# Substitutions in a minibinder against a polyketide cyclase

The target is a polyketide cyclase from Micrococcales.

Target sequence: MNAENTDSTINTDRTAADSNSAQAEEPGFTIVREFAAPRARVWEAWTNPDVMARWFHPETLVTPRESVSVDLRVGGEYTYTMRIPDTGQEFPTAGKYLHIDEPARLDFTWGSPGDVDNAPRMSVALEEIDADHTRMTFTLIGLPNDSDSDASAYDGWSSAFNELDTELSA

Starting binder sequence: MKLTKEQKELAKVLYFAFPSKSERKAIKEFIKEIVKDKEKYTFEELLEKFLEYSKNYPDLQSKAEALYRYIKKKKQ

In silico complex, binder last:
């Protein structure tokens, strides 16, 4: 006999507005940032392998451009492999694109090779404020969270977006 | 709960470097435990603690060791 564990996550995320899904939502958070860059530039930073290789990793690692592969279509996959410069220890990452509405919306998973469907889901929504300014709404759902650890995931991604801001200012 | 600058940088490194579901679960538990400690640690010291933690998680251990050794060598 199987017992189903029901996880009640209603009203537990830090920044979520109302959840109106037909089923219990996985834990998640939303970050809203404004960038001094045209919306097409922000879109490029999320979808162009040349740009992704420069910012989509922590400072302590490198992402060789040749490790970045993007098949930008719904059901297409992306991969990139971060490396330690000295030893070559690899940290491969992969995901699958779920929704693409260029240049306004990109949904994709963020996981590992061979496990792209059962990974956290990211949603990037880009709104044009004016020709040179973009509002990005980033949502991440499905990361293993609880109230004590949500701050670390939120703060980690918020810090990564400071690096994105630097990339967009270059 | 408020993370230190070093804890924020650690979280970014770990969530990006260890992207599988089981790895991320282990990382969340580690971060949860380390934020309870009021001691201020350098980034290298936090990675050393992560390396020690990873001994309980064979899937993490080789990557954690590689990160620790790199950071330690970089500080020399």
């Amino acid at each position: 006999m199987n017992a189903e564990n029901t996880d009640s996550t209603i009203n537990t995320d830090r920044t979520a507005a109302d959840s109106n899904s037909a089923q219990a939502e996985e834990p998640g958070f939303t970050i809203v940032r404004e960038f001094a860059a045209p919306r097409a530039r922000v879109w490029e930073a999320w979808t162009n392998p040349d740009v992704m290789a420069r910012w989509f990793h922590p400072e302590t690692l490198v992402t060789p451009r040749e490790s970045v592969s993007v098949d930008l279509r719904v059901g297409g996959e992306y991969t990139y492999t971060m490396r330690i410069p000295d030893t070559g220890q690899e940290f491969p990452t992969a995901g699958k694109y779920l929704h693409i509405d260029e240049p306004a919306r990109l949904d994709f998973t963020w996981g590992s090779p061979g496990d792209v469907d059962n990974a956290p889901r990211m949603s990037v929504a880009l709104e044009e404020i004016d020709a040179d300014h973009t509002r990005m709404t980033f949502t991440l759902i499905g990361l293993p969270n609880d109230s004590d650890s949500d701050a670390s995931a939120y703060d980690g991604w918020s810090s990564a977006f400071n690096e994105l801001d630097t990339e967009l200012s270059a | 709960m408020k993370l230190t600058k070093e804890q924020k940088e650690l979280a970014k490194v770990l969530y990006f470097a260890f992207p599988s579901k089981s790895e991320r679960k282990a990382i969340k538990e580690f971060i949860k435990e380390i934020v309870k400690d009021k001691e201020k640690y350098t980034f290298e010291e936090l990675l050393e603690k992560f390396l020690e933690y990873s001994k309980n998680y064979p899937d993490l251990q080789s990557k954690a060791e590689a990160l620790y050794r790199y950071i330690k060598k970089k500080k020399q």

All structures and binding outcomes here come from computation, and none has been measured.

## Trial 1: E9A/Y70W

The binder's E9, in helix 1, lies near the like-charged target E163, while Y70, in helix 4, rests against target I84 and P85. From what the model says, E9A/Y70W likely diminishes binding greatly. No reliable binding arrangement emerges. Removing a repulsion ought to help, so the larger ring is the more natural suspect, but neither substitution is tested alone.

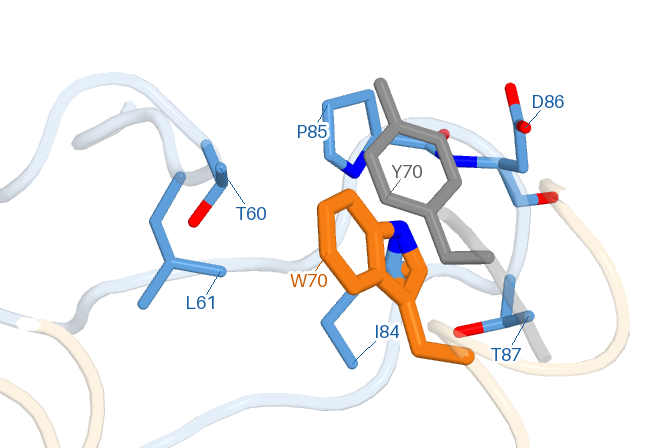
Y70W beside target I84, P85 and D86, with the old side chain gray, the new one orange and target residues blue. These views use one predicted model apiece and draw its polar contacts as dashes; the discussion ignores those that don't recur across predictions.

## Trial 2: A66W

The binder's small A66, in helix 4, touches target Q89. In the prediction, placing tryptophan here strongly disfavors binding. The model cannot settle on a placement for the binder, suggesting that there is too little room for so large a side chain.

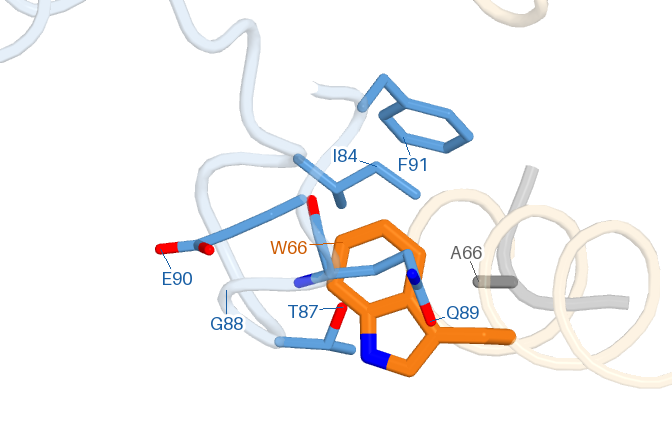
A66W near target Q89, E90 and F91, with the variant laid onto the earlier design's pose.

## Trial 3: K63L/K73T

In binder helix 4, K63 lies against target F91 and K73 forms a salt bridge with target D86. K63L/K73T likely disfavors complex formation by a wide margin, and the binder's position becomes uncertain. Threonine cannot keep the salt bridge and leucine lacks lysine's reach, so either could be responsible.

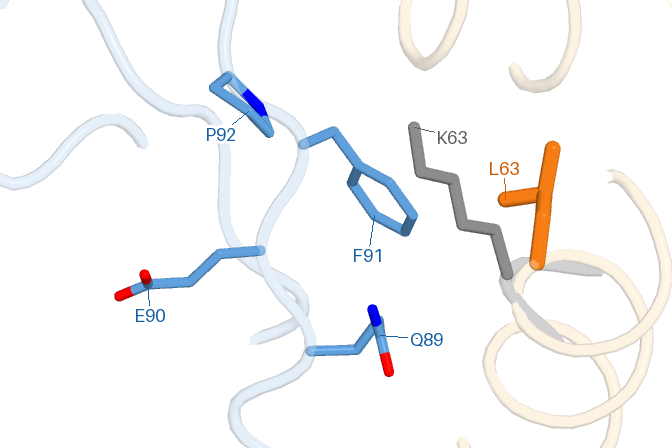
K63L beside target Q89, E90, F91 and P92.

## Trial 4: Y15K/Y70W

The binder's Y15, in helix 1, contacts target A153, and Y70 contacts target I84 and P85. In silico, Y15K/Y70W should lower affinity sharply. Again there is no dependable pose. Y70W has now fared badly with different partners, which adds to the suspicion, although losing the Y15 ring could be costly in itself.

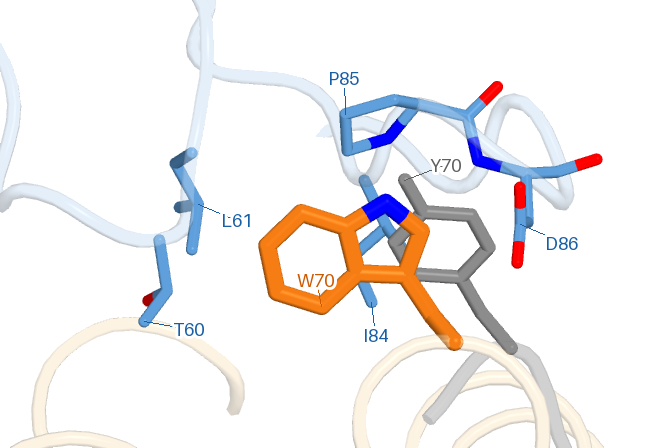
Y70W among target T60, L61, I84, P85 and D86.

## Trial 5: P19Y/A66E

The binder's P19, in the loop after helix 1, meets target T93, G111 and S112, while A66 meets target Q89. Binding after P19Y/A66E is predicted to be much weaker, with no trustworthy complex to inspect. Both substitutions enlarge compact residues, so crowding at either site is plausible.

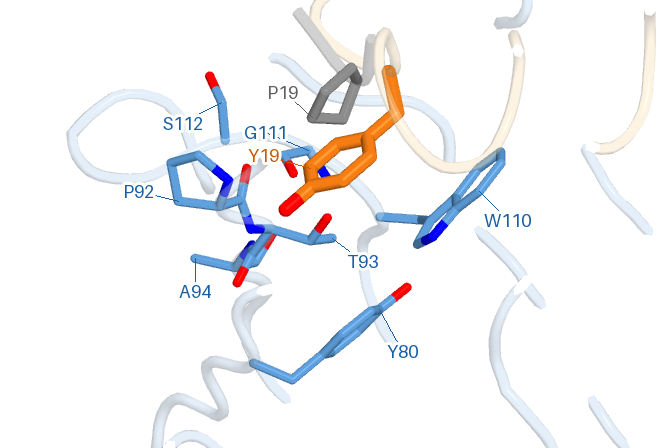
P19Y near target T93, G111 and S112, with the variant laid onto the earlier design's pose.

## Trial 6: K8R

The binder's K8, in helix 1, touches target D155. From what the model says, K8R likely has little effect on binding. Arginine adds a salt bridge to D155, and binder R24 gains contact with target P120. An exposed ion pair may bring little because it competes with water. The starting design remains the running best.

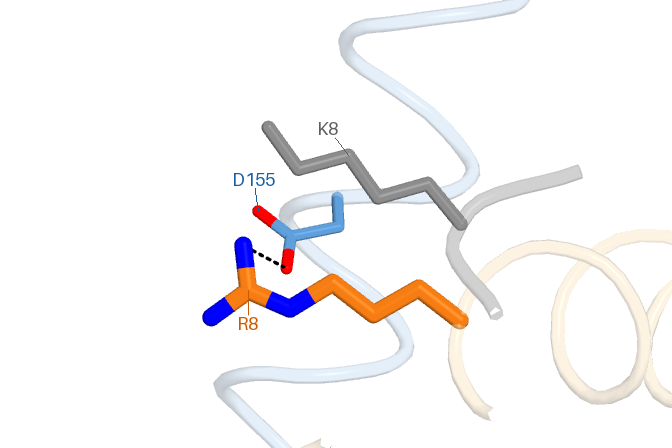
K8R next to target D155.

## Trial 7: P19S/S62E

The binder's P19 sits against target T93, G111 and S112, and S62, in helix 4, only grazes target Q89. In the model, P19S/S62E favors binding to the target, and it becomes the running best.

S19 stays against T93 and S112 and adds a hydrogen bond to the backbone of target P92, something proline has no donor for. E62 still only grazes Q89. Serine is thus the likelier contributor, though this trial cannot separate the two.

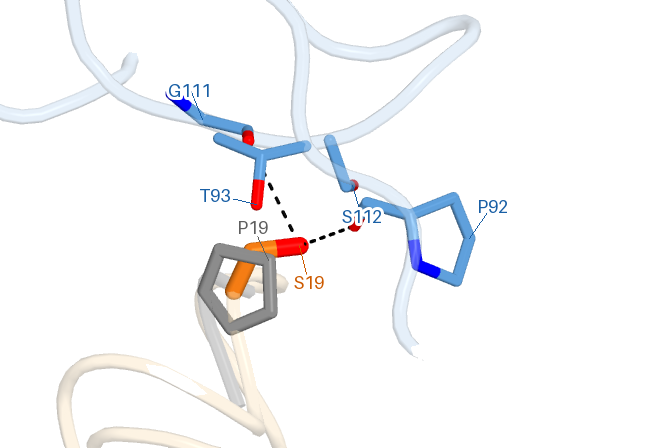
P19S beside target P92, T93, G111 and S112.

## Trial 8: S19P

The binder's S19, hydrogen-bonded to the target P92 backbone, reverts to proline while E62 stays. S19P likely disfavors complex formation. Proline regains contact with target G111 but loses the hydrogen bond. This isolates position 19 and suggests that a small donor suits the edge of the target's strand. S19 is kept.

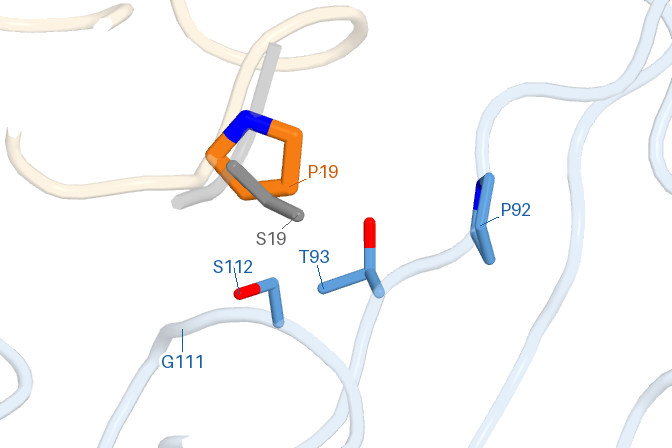
S19P beside target P92, T93, G111 and S112.

## Trial 9: A17I/K74R

The binder's A17, in helix 1, touches target F91, whereas K74, in helix 4, has no lasting contact. In silico, A17I/K74R should lower affinity.

I17 reaches target P58, L61 and M82 as well as F91, and R74 brushes target T60. Elsewhere, binder L3 leaves target S152 and binder K12 loses a hydrogen bond to target S159. The added bulk may disturb how helix 1 sits, though K74R could share the blame.

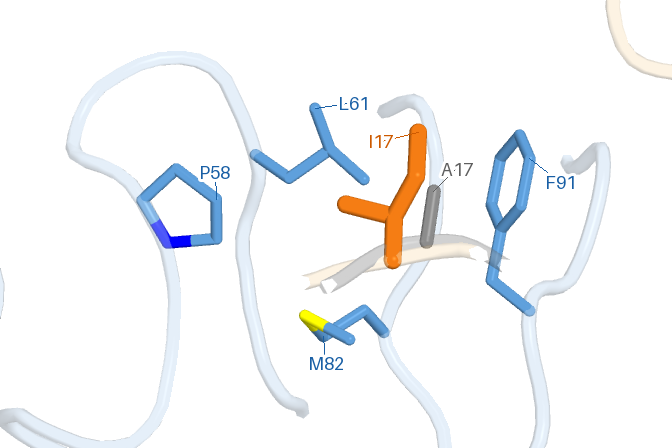
A17I among target P58, L61, M82 and F91.

## Trial 10: K12A/K28A

In the running best, binder K12 touches target G156 and hydrogen-bonds to S159, while binder K28, in helix 2, touches target S149. Binding after K12A/K28A is predicted to be about the same. A12 keeps only the G156 contact, and A28 meets target P144. Neither lysine appears essential, perhaps because their flexible tips gain little from surface contacts. The running best is unchanged.

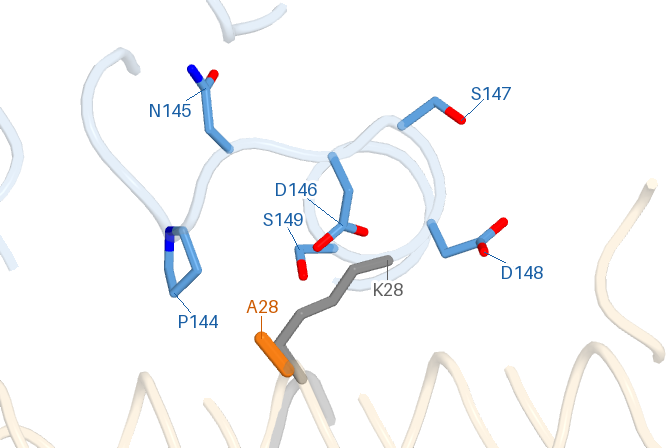
K28A near the target stretch from P144 to S149.

## Trial 11: L67G

The binder's L67, in helix 4, nestles against target I84 and F91. From what the model says, L67G likely diminishes binding severely. The binder shifts, G67 merely skims target G88, Q89 and E90, and binder L3 and K8 lose contacts with target S152 and D155. Glycine probably removes a hydrophobic anchor and may also loosen the helix.

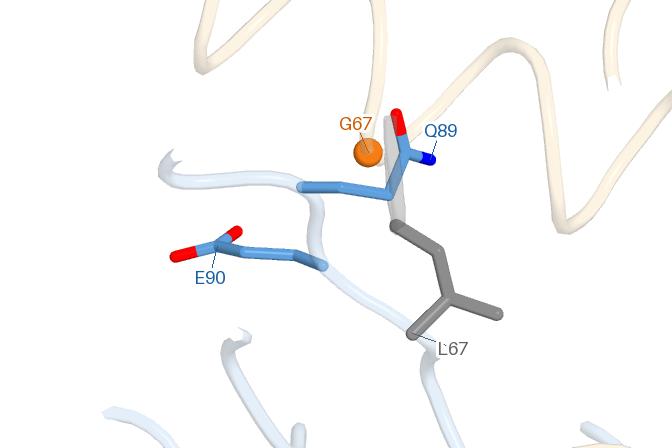
L67G near target Q89 and E90, with the old binder laid onto the new pose.

## Trial 12: F16L/K63Y

The binder's F16, in helix 1, occupies a pocket formed by target P58, M82, G156, W157 and A160, and K63 lies along target Q89 and F91. F16L/K63Y is computed to disfavor binding strongly, leaving no credible pose. Leucine may fit the pocket poorly, or tyrosine may crowd F91. Both variants that replace K63 have fared badly, but each carries another substitution.

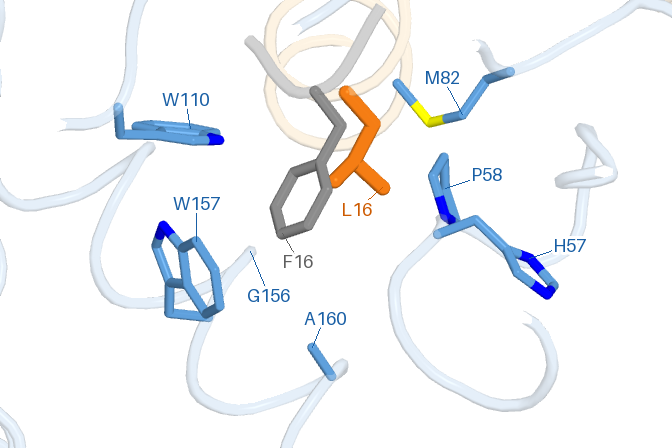
F16L among target P58, M82, W157 and A160, with the variant laid onto the earlier design's pose.

## Trial 13: A17V

The binder's A17, which touches target F91, now changes alone. A17V likely disfavors complex formation. Valine adds contact with target M82, but binder Y15 loses contact with target S152. Valine and isoleucine both branch at the beta carbon and suit helices less well than alanine, which may explain why extra contacts help neither variant.

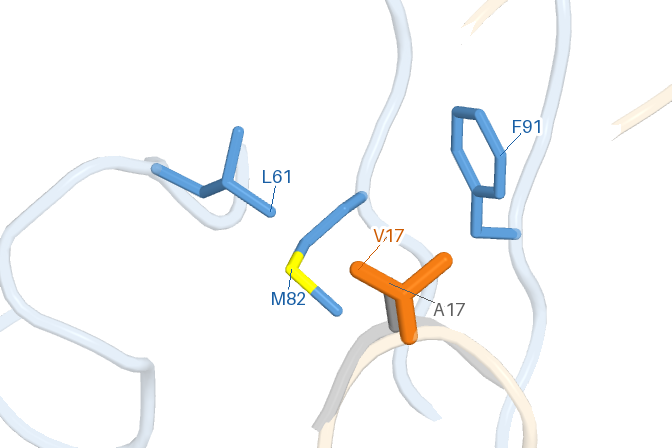
A17V near target L61, M82 and F91.

## Trial 14: F16M

The binder's F16 fills the pocket around target P58, M82, W157 and A160. In silico, F16M should raise affinity, and it is carried forward into the running best.

M16 keeps P58, M82 and A160 and reaches target F56 and H57, while binder Y15 gains a hydrogen bond to target S152. A flexible, unbranched side chain may follow the pocket's shape better than a rigid ring or a forked leucine.

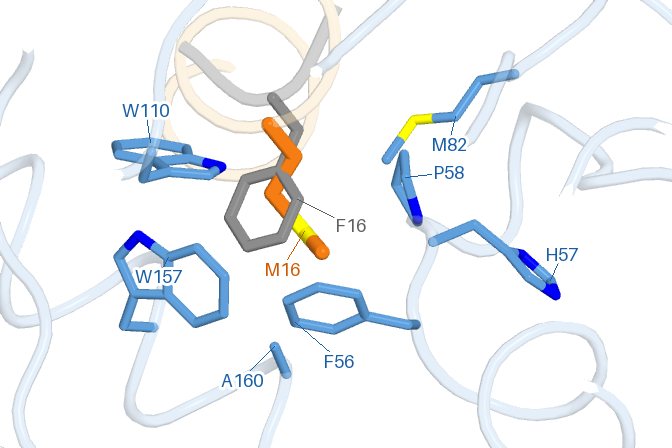
F16M among target F56, H57, P58, M82, W157 and A160.

## Trial 15: I31L/Q61V

The binder's I31, in helix 2, touches target S152, and Q61, in helix 4, makes no persistent contact. Binding after I31L/Q61V is predicted to be stronger, so both join the running best.

L31 still touches S152, V61 stays clear of the target, and binder K28 gains contact with target N145. These small differences do not explain the gain, and neither substitution can be credited alone.

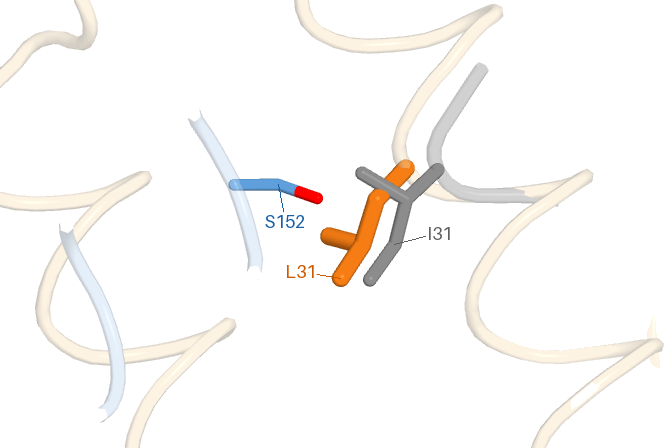
I31L next to target S152.

## The resulting design

The best design overall carries F16M/P19S/I31L/Q61V/S62E. It is predicted to bind far better than the start, and the model is confident about its interface.

Final binder sequence: MKLTKEQKELAKVLYMAFSSKSERKAIKEFLKEIVKDKEKYTFEELLEKFLEYSKNYPDLVEKAEALYRYIKKKKQ

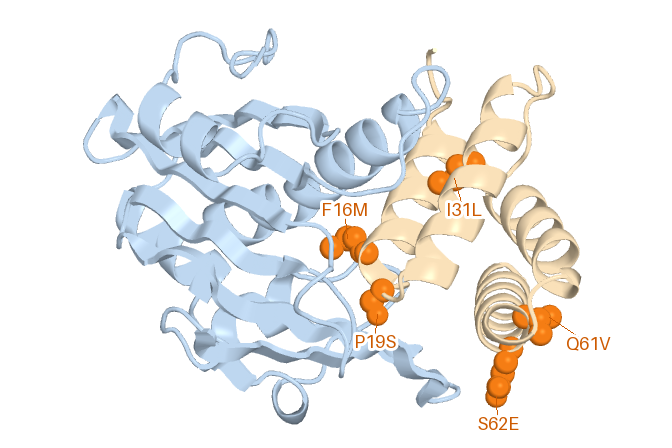
The whole final complex, with the target pale blue, the binder pale orange and the side chains that differ from the start as orange spheres.

## What this target wants from a binder

The predictions favor hydrophobic side chains at two anchors: flexible methionine at binder position 16, in the pocket lined by target F56, P58, M82 and W157, and leucine at 67, against target I84 and F91. At 19 they favor a small hydrogen-bond donor facing the target P92 backbone. Alanine is preferred at 17, beside target F91, and at 66, beside target Q89.

On weaker evidence from paired substitutions, the predictions favor keeping the binder's Y15, K63 and Y70 and adopting L31 together with V61. Binder positions 8, 12 and 28 appear tolerant, and an added surface salt bridge at 8 brings no clear gain.

The changes to avoid are beta-branched residues at 17, tryptophan at 66 and probably at 70, proline at 19 and glycine at 67. In these models, a good fit matters more than simply touching more of the target.